# Minibinder design against ferredoxin

The target is ferredoxin: MSSLTCSLVKERCIACGLCAVYAPEIFDYDEEGIVLFTQEPTSTHQYIANDQYDATLKAYQKCPVRAILIEKE

Starting binder: PHLKYFSGSLKELAEVVRHELRKLFRMLSKEEFYAELIEIATDYNEAADRLGASEKDIEAVGDAFAKIAKNLDDDEAVEEAFDELDEALDRAAQ

A model of the two together, with the target as the first chain:
């Protein structure tokens, strides 16, 4: 059984706005446009539901600065 | 340049990125450079991953891209960020 964990490196985020384009149910932004998790805004780690894997991977791939990291278990 | 179809080595990719970003930084307004940096960084990440660079090395390059983007108005900080980019690109190309 595999699972996907997503981590944020907020200090690397440049407020480009791409994360919620690809994964709107996972990512949101604070007042300054820095990425956060919609359901856990104060966390920097979240388990990703199976139906959100593809969207989360796309956001990871498109981030120009790798502010979104993924780990498969 | 059109890096998303880049077919050379990681060393050649590093040289293209280093040359193009420094050229564009001198030639463009900060707003224009910011847009080009995002495009080049996204293309670099995809090309480097395709060519076999490790995720750790791509992350270090990404950290340098972020520092450049965040320090465009601070000449000393941006030059330090470009130096960090050079080191990270060289490491990814090993």
């Amino acid at each position: 059984m595999s699972s996907l964990t997503c981590s944020l490196v907020k200090e690397r985020c440049i407020a480009c706005g791409l994360c919620a384009v690809y994964a709107p149910e996972i990512f949101d932004y604070d007042e300054e446009g820095i990425v956060l998790f919609t359901q856990e805004p104060t966390s920097t780690h979240q388990y990703i539901a199976n139906d959100q894997y593809d969207a989360t991977l796309k956001a990871y791939q498109k981030c120009p600065v790798r502010a979104i990291l993924i780990e498969k278990e | 340049p059109h890096l998303k179809y880049f077919s050379g080595s990681l060393k050649e990719l590093a040289e293209v990125v280093r040359h193009e970003l420094r050229k564009l930084f001198r030639m463009l307004s900060k707003e224009e450079f910011y847009a080009e940096l995002i495009e080049i960084a996204t293309d670099y990440n995809e090309a480097a991953d395709r060519l076999g660079a490790s995720e750790k090395d791509i992350e270090a390059v990404g950290d340098a891209f972020a520092k450049i983007a965040k320090n465009l108005d601070d000449d000393e900080a941006v030059e330090e960020a470009f130096d960090e980019l050079d080191e990270a690109l060289d490491r990814a190309a090993q």

All structures and outcomes here come from computational prediction, not from measurement.

Variant 1. Glu55Asp + Ala66Leu. In the binder's third helix, Glu55 hydrogen-bonds to target Tyr60 and pairs with target Arg66, while Ala66 rests against target Arg12 and Val65. The variant ranks far below the starting design, which is kept. No reliable complex emerges: leucine may be too bulky, or aspartate too short.

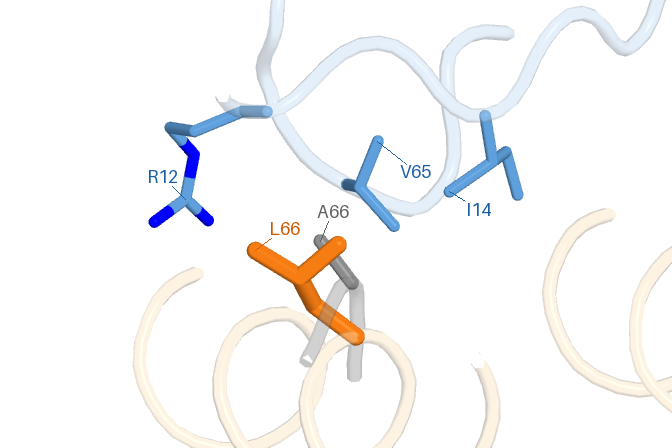
Ala66Leu beside target Arg12, Ile14 and Val65, with the old side chain gray, the new one orange and target residues blue. In every panel, a dashed line is a polar contact in that particular model; a bond that most other predictions lack is treated as absent in the text.

Variant 2. Asn45Lys + Ile58Asp + Ala69Gly + Lys70Met. Asn45, in the second helix, hydrogen-bonds to the backbone of target Cys63 and Pro64, and Lys70 to that of target Glu11 and Cys13. Ile58 touches target Arg66, and Ala69 target Ile14. The calculation strongly disfavors the set. Docking becomes uncertain, possibly because backbone bonds to both target loops are disrupted.

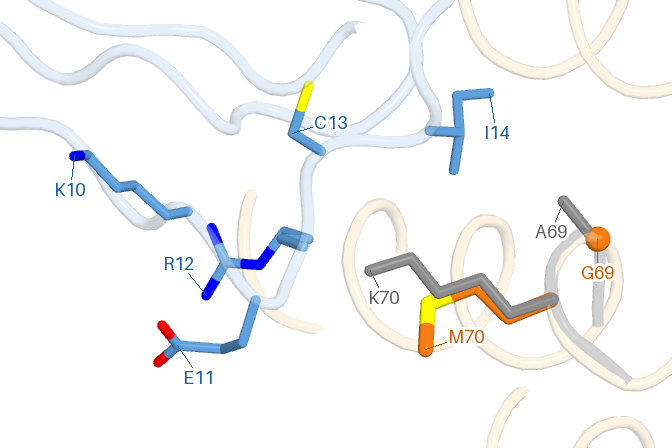
Lys70Met and Ala69Gly, overlaid on the earlier pose, near target Glu11, Cys13 and Ile14.

Variant 3. Glu55Leu + Ile58Glu. Both original residues contact target Arg66, and Glu55 also bonds to target Tyr60. The ranking is essentially unchanged, and the starting design stays. Leu55 only grazes Tyr60, but binder Glu58 and Asp49 now form salt bridges with Arg66, suggesting that its acidic partner can sit at several positions.

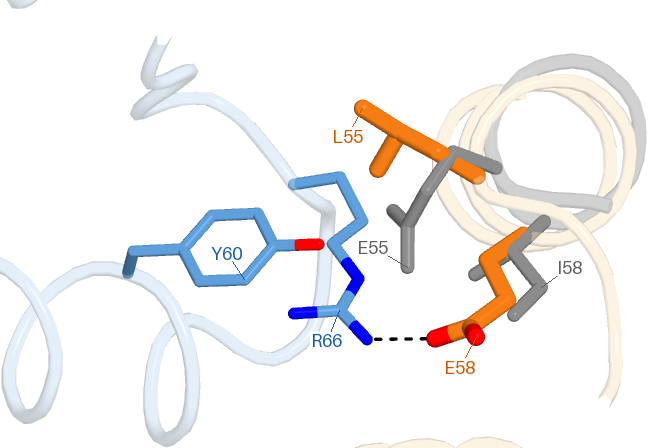
Glu55Leu and Ile58Glu with target Tyr60 and Arg66.

Variant 4. Gly62Met + Asp63Asn. In the third helix, Gly62 lightly brushes target Arg12 and Val65, and Asp63 forms a salt bridge with Arg12. The pair is expected to hurt and is dropped. The binder has no dependable placement, perhaps through crowding by methionine or loss of the charge.

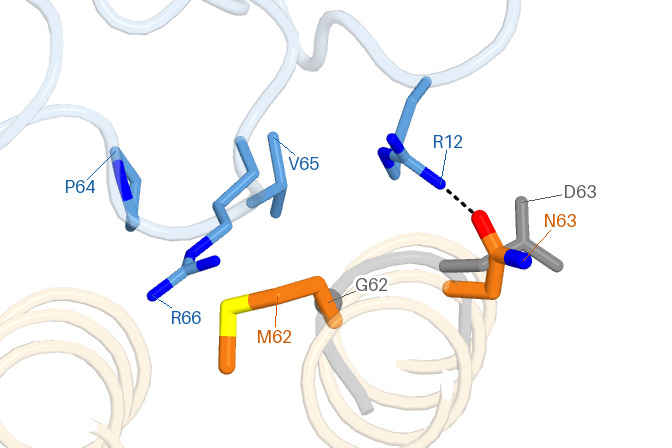
Gly62Met and Asp63Asn near target Arg12, Pro64 and Val65.

Variant 5. Tyr34Phe. Tyr34, in the second helix, lies against target Ile14 and hydrogen-bonds to its backbone. The mutation is predicted to improve binding, giving a new best design so far. Phenylalanine keeps the packing without the bond, so the ring appears to be what this greasy spot needs.

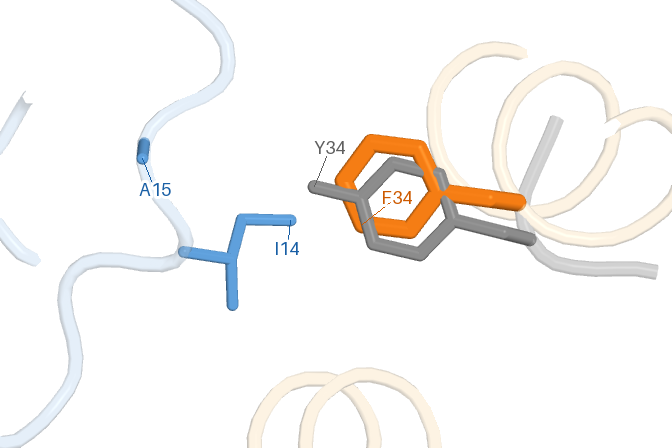
Tyr34Phe beside target Ile14 and Ala15.

Variant 6. Phe34Ile + Ala69Met. Both binder positions pack against target Ile14. This variant ranks far lower, so Phe34 and Ala69 remain. No convincing pose is found; isoleucine may cover Ile14 less well than a ring, or methionine may overfill alanine's space.

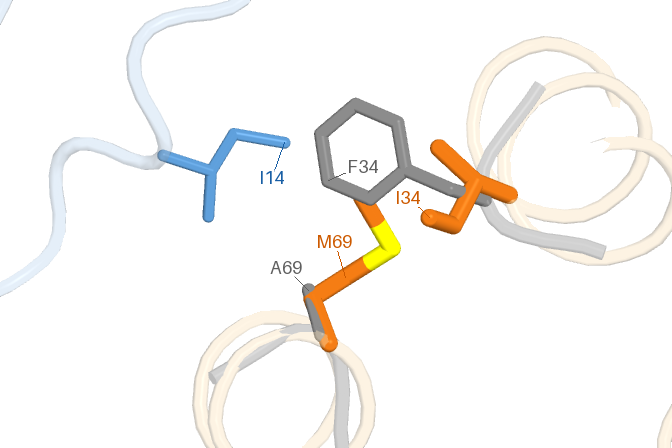
Ala69Met and Phe34Ile around target Ile14.

Variant 7. Asn45Asp + Lys70Arg. Asn45 bonds to the backbone of target Cys63 and Pro64, and Lys70 to that of target Glu11 and Cys13. The pair is predicted to be very damaging and is discarded. The binding mode is unresolved. Aspartate cannot donate hydrogen bonds to backbone carbonyls, and arginine's broad tip may fit poorly.

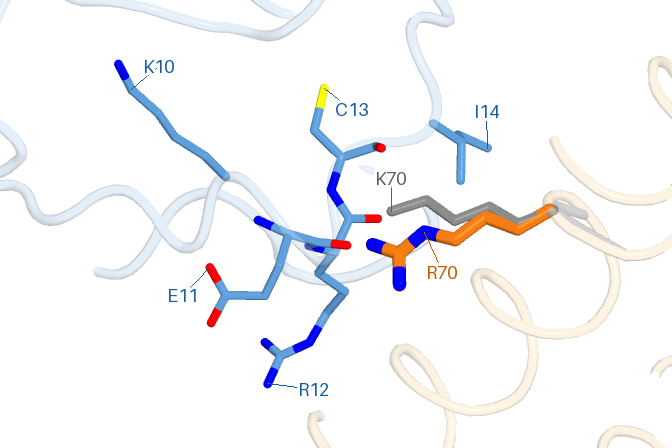
Lys70Arg, overlaid on the earlier pose, near target Glu11, Cys13 and Ile14.

Variant 8. Thr42Gln + Asn45Arg + Ile58Asn + Gly62Ala. Thr42 and Asn45 bond to the target's Lys62–Pro64 backbone, Ile58 touches target Arg66, and Gly62 skims target Arg12, Pro64 and Val65. The combination ranks lower and is not kept. Gln42 retains its backbone bond, Asn58 touches Arg66, and Ala62 meets Val65 and Arg66. Arg45 bonds to target Tyr60 and Cys63 but brings positive charge close to Arg66, while binder Glu55 loses Tyr60. These costs may outweigh the gains.

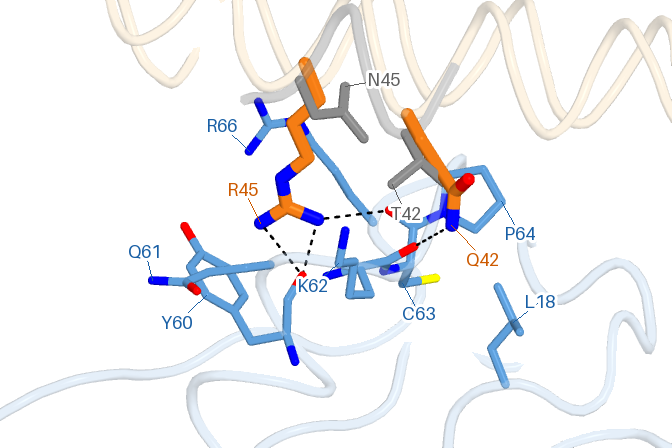
Asn45Arg and Thr42Gln near target Tyr60, Lys62, Cys63, Pro64 and Arg66.

Variant 9. Ala66Asp. Binder Ala66 sits against target Arg12 and Val65. On its own, this mutation is predicted to impair binding severely, and alanine stays. No trustworthy complex forms. Despite the nearby arginine, the site is probably too enclosed for a carboxylate.

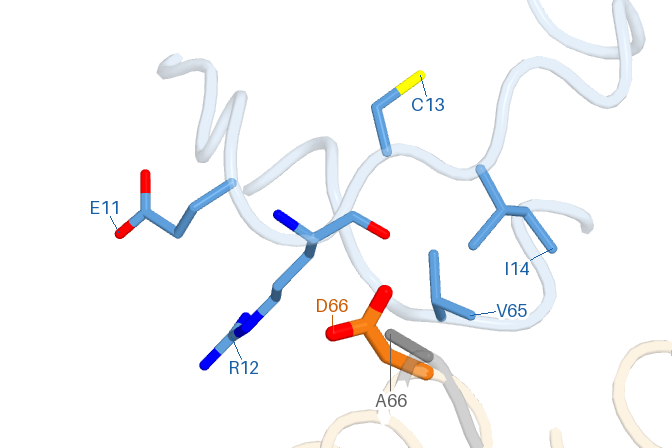
Ala66Asp near target Glu11, Arg12 and Val65.

Variant 10. Asp43Glu + Ala66Ser. Asp43 has no lasting target contact, and Ala66 touches target Arg12 and Val65. The calculation favors the pair, and both are carried forward. Glu43 stays uninvolved, while Ser66 keeps the packing and hydrogen-bonds to the Arg12 backbone. Binder Glu59 also gains a salt bridge with Arg12. A small, neutral hydroxyl plausibly suits this tight site, though it is not tested alone.

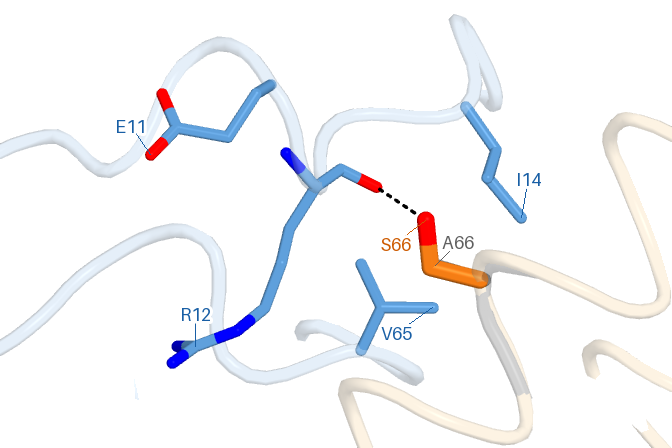
Ala66Ser near target Arg12, Ile14 and Val65.

Variant 11. Asn45Gln + Glu46Lys + Glu55Gln + Asp63Gly. Asn45 holds the backbone of target Cys63 and Pro64; the binder's acids pair with target Lys62, Arg66 and Arg12, respectively. The variant falls far below the best design so far. It docks unreliably, probably in part because the binder no longer complements these positive charges.

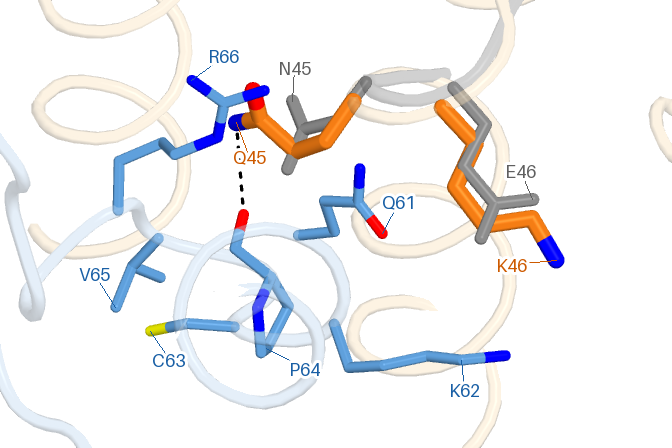
Asn45Gln and Glu46Lys near target Lys62, Cys63, Pro64 and Arg66.

Variant 12. Glu59Tyr + Lys70Trp. Glu59 pairs with target Arg12 and touches target Leu69; Lys70 bonds to the target's Glu11 and Cys13 backbone and lies along Ile14. These mutations are expected to hurt greatly and are set aside. Tyr59 keeps the packing and adds a backbone hydrogen bond to Arg12, but the salt bridge goes. Trp70 holds only Cys13, and binder Ile38 loses target Ile14, suggesting that the rings disturb the fit.

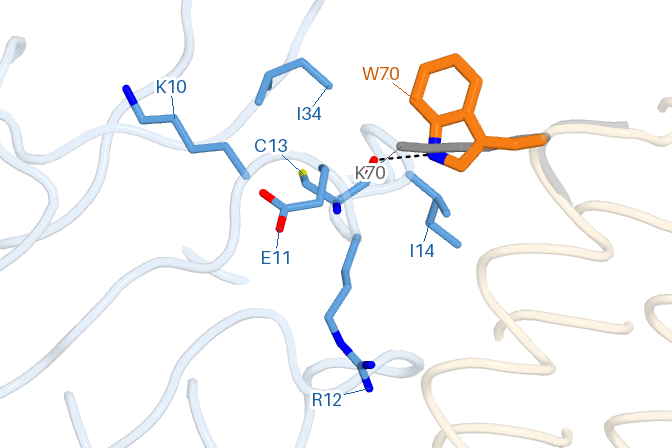
Lys70Trp near target Glu11, Cys13 and Ile14.

Variant 13. Thr42Ile + Asp49Glu. In the second helix, Thr42 touches target Lys62 and bonds to its backbone, while Asp49 has no consistent partner. The pair is predicted to be advantageous and joins the best design so far. Ile42 gives up the bond but packs against target Lys62 and Pro64, and the longer Glu49 reaches target Arg66. Either the nonpolar contact or the salt bridge could explain the gain.

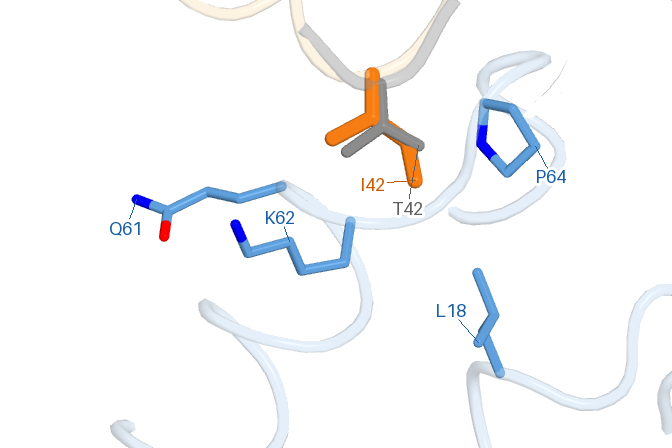
Thr42Ile near target Lys62 and Pro64.

Variant 14. Ile68Val. Ile68, in the third helix, makes no regular contact with the target. The mutation is predicted to be tolerated, with no clear gain, and is not adopted. Valine also stays clear of the target. Binder Glu49 and Ile58 lose target Arg66, hinting that those contacts are dispensable.

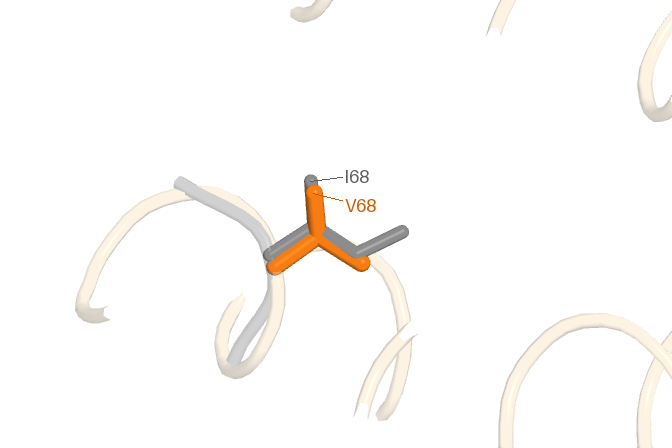
Ile68Val, with no target residue close enough to draw.

Variant 15. Ile38Trp + Gly62Met. Binder Ile38 packs between target Ile14 and Pro64, and Gly62 just reaches target Arg12, Pro64 and Val65. The pair is heavily disfavored by the calculation and is rejected. No clear pose remains, possibly because the larger side chains hold the helices off the target.

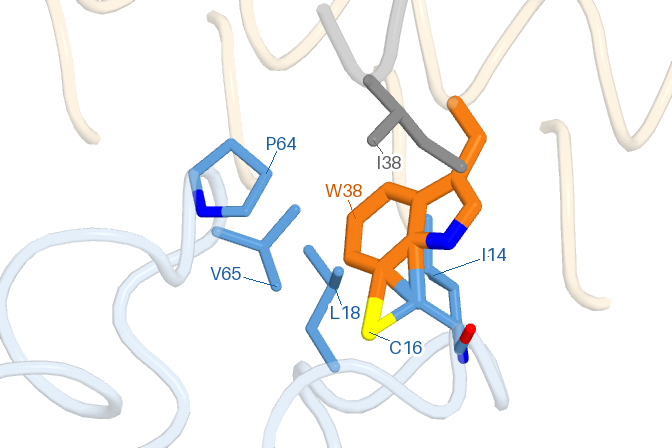
Ile38Trp near target Ile14, Cys16 and Pro64.

Variant 16. Asn45Gln + Lys70Tyr. Asn45 grips the backbone of target Cys63 and Pro64, and Lys70 that of target Glu11 and Cys13. The result ranks much lower, so both original residues stay. Gln45 bonds only to Cys63 and Tyr70 only to Cys13, while binder Ile38, Ile42 and Ile58 lose packing. The replacements seem unable to reproduce the original bonding geometry.

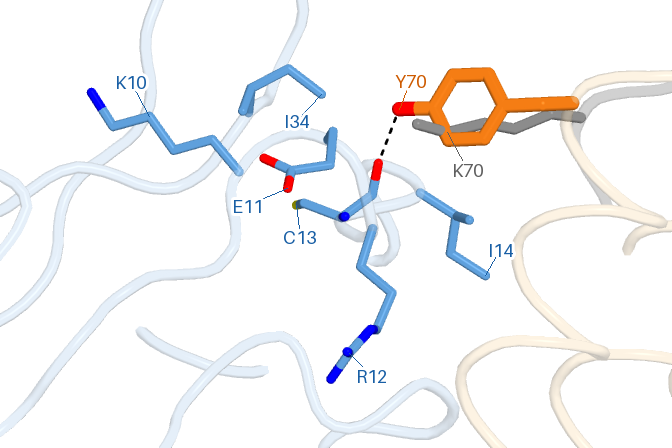
Lys70Tyr near target Glu11, Cys13 and Ile14.

Variant 17. Asn45Arg + Glu46Gln + Glu49Val + Lys70Phe. Asn45 and Lys70 bond to the target's backbone, and Glu46 and Glu49 pair with target Lys62 and Arg66. The set is predicted to impair binding sharply and is dropped. The complex is poorly defined, with plausible causes in the lost acids and in phenylalanine's inability to hydrogen-bond.

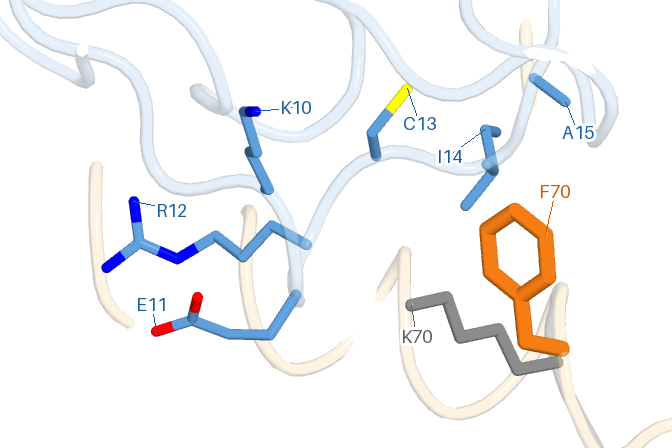
Lys70Phe, overlaid on the earlier pose, near target Glu11, Cys13 and Ile14.

Variant 18. Val17Thr + Ala53Val + Lys67Arg + Glu80Arg. These positions lie in the binder's first helix, a loop, the third helix and the fourth, and none steadily touches the target. The variant ranks higher and becomes the best design so far. The new residues also stay off the target, and binder Glu59 loses some packing against target Arg12, so the contacts do not explain the gain.

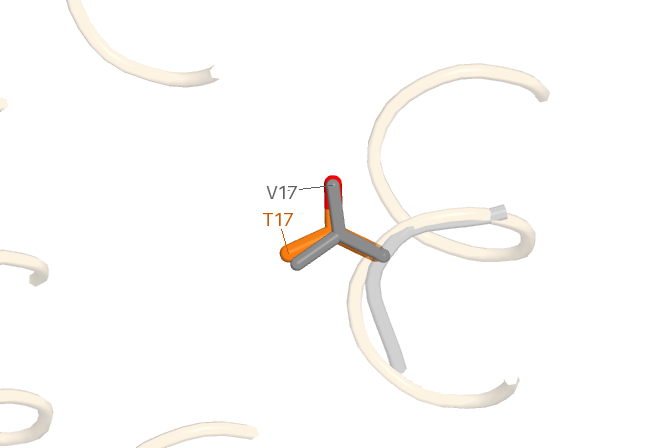
Val17Thr, with no target residue nearby.

Variant 19. Asn45Asp + Ile58Val + Asp63Ala + Lys70Glu. Asn45 and Lys70 bond to the target's backbone, Ile58 touches target Arg66, and Asp63 pairs with target Arg12. The mutations are expected to hurt badly and are not kept. No credible pose results, perhaps because carboxylates replace hydrogen-bond donors and the Asp63 salt bridge is removed.

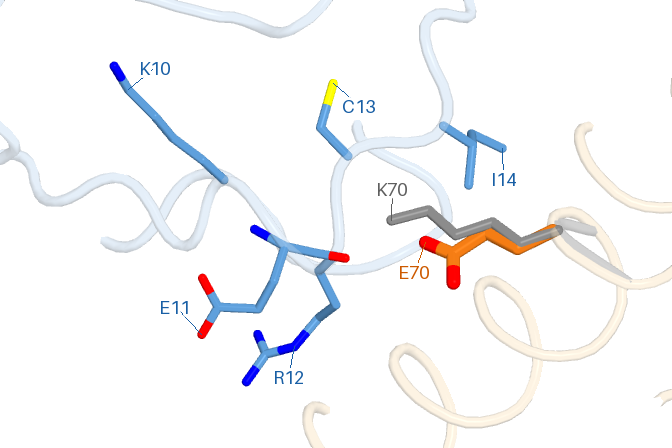
Lys70Glu, overlaid on the earlier pose, near target Glu11, Cys13 and Ile14.

The best design overall is variant 18, which also carries the mutations of variants 5, 10 and 13. It ranks far above the start and has a confidently predicted interface.

Final binder: PHLKYFSGSLKELAEVTRHELRKLFRMLSKEEFFAELIEIAIEYNEAAERLGVSEKDIEAVGDAFSRIAKNLDDDEAVERAFDELDEALDRAAQ

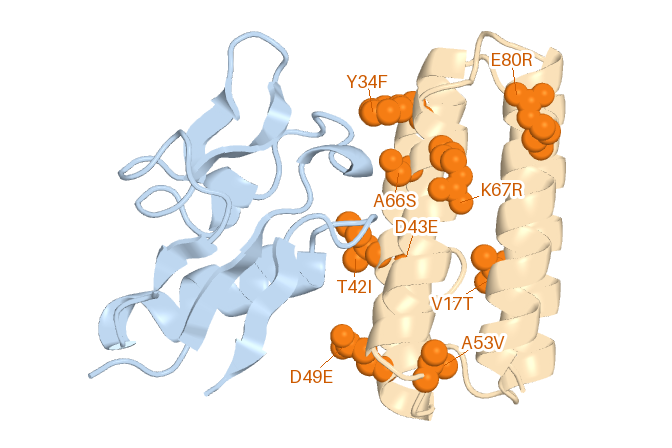
The final complex, with the target pale blue, the binder pale orange and the side chains that differ from the start as orange spheres.

The predictions favor a binder that covers target Ile14 and Pro64 with nonpolar side chains: Phe34, Ile38, Ala41, Ile42 and Ala69. Binder Asn45 and Lys70 supply hydrogen bonds to the backbone of the target's two loops. Every variant replacing either ranks lower, although always with other mutations present.

Around this core, the calculation favors acids facing the target's positive charges: binder Glu46 for Lys62, Glu49 and Glu55 for Arg66, and Glu59 and Asp63 for Arg12. The partners of Arg66 appear partly interchangeable. Binder position 66 does best with a small, neutral residue such as serine, and position 62 with glycine.

The predictions argue most directly against aspartate at binder position 66. Less certainly, they also disfavor bulky residues at binder positions 38, 62, 66 and 69, positive charge near target Arg66, and stripping acids from the rim.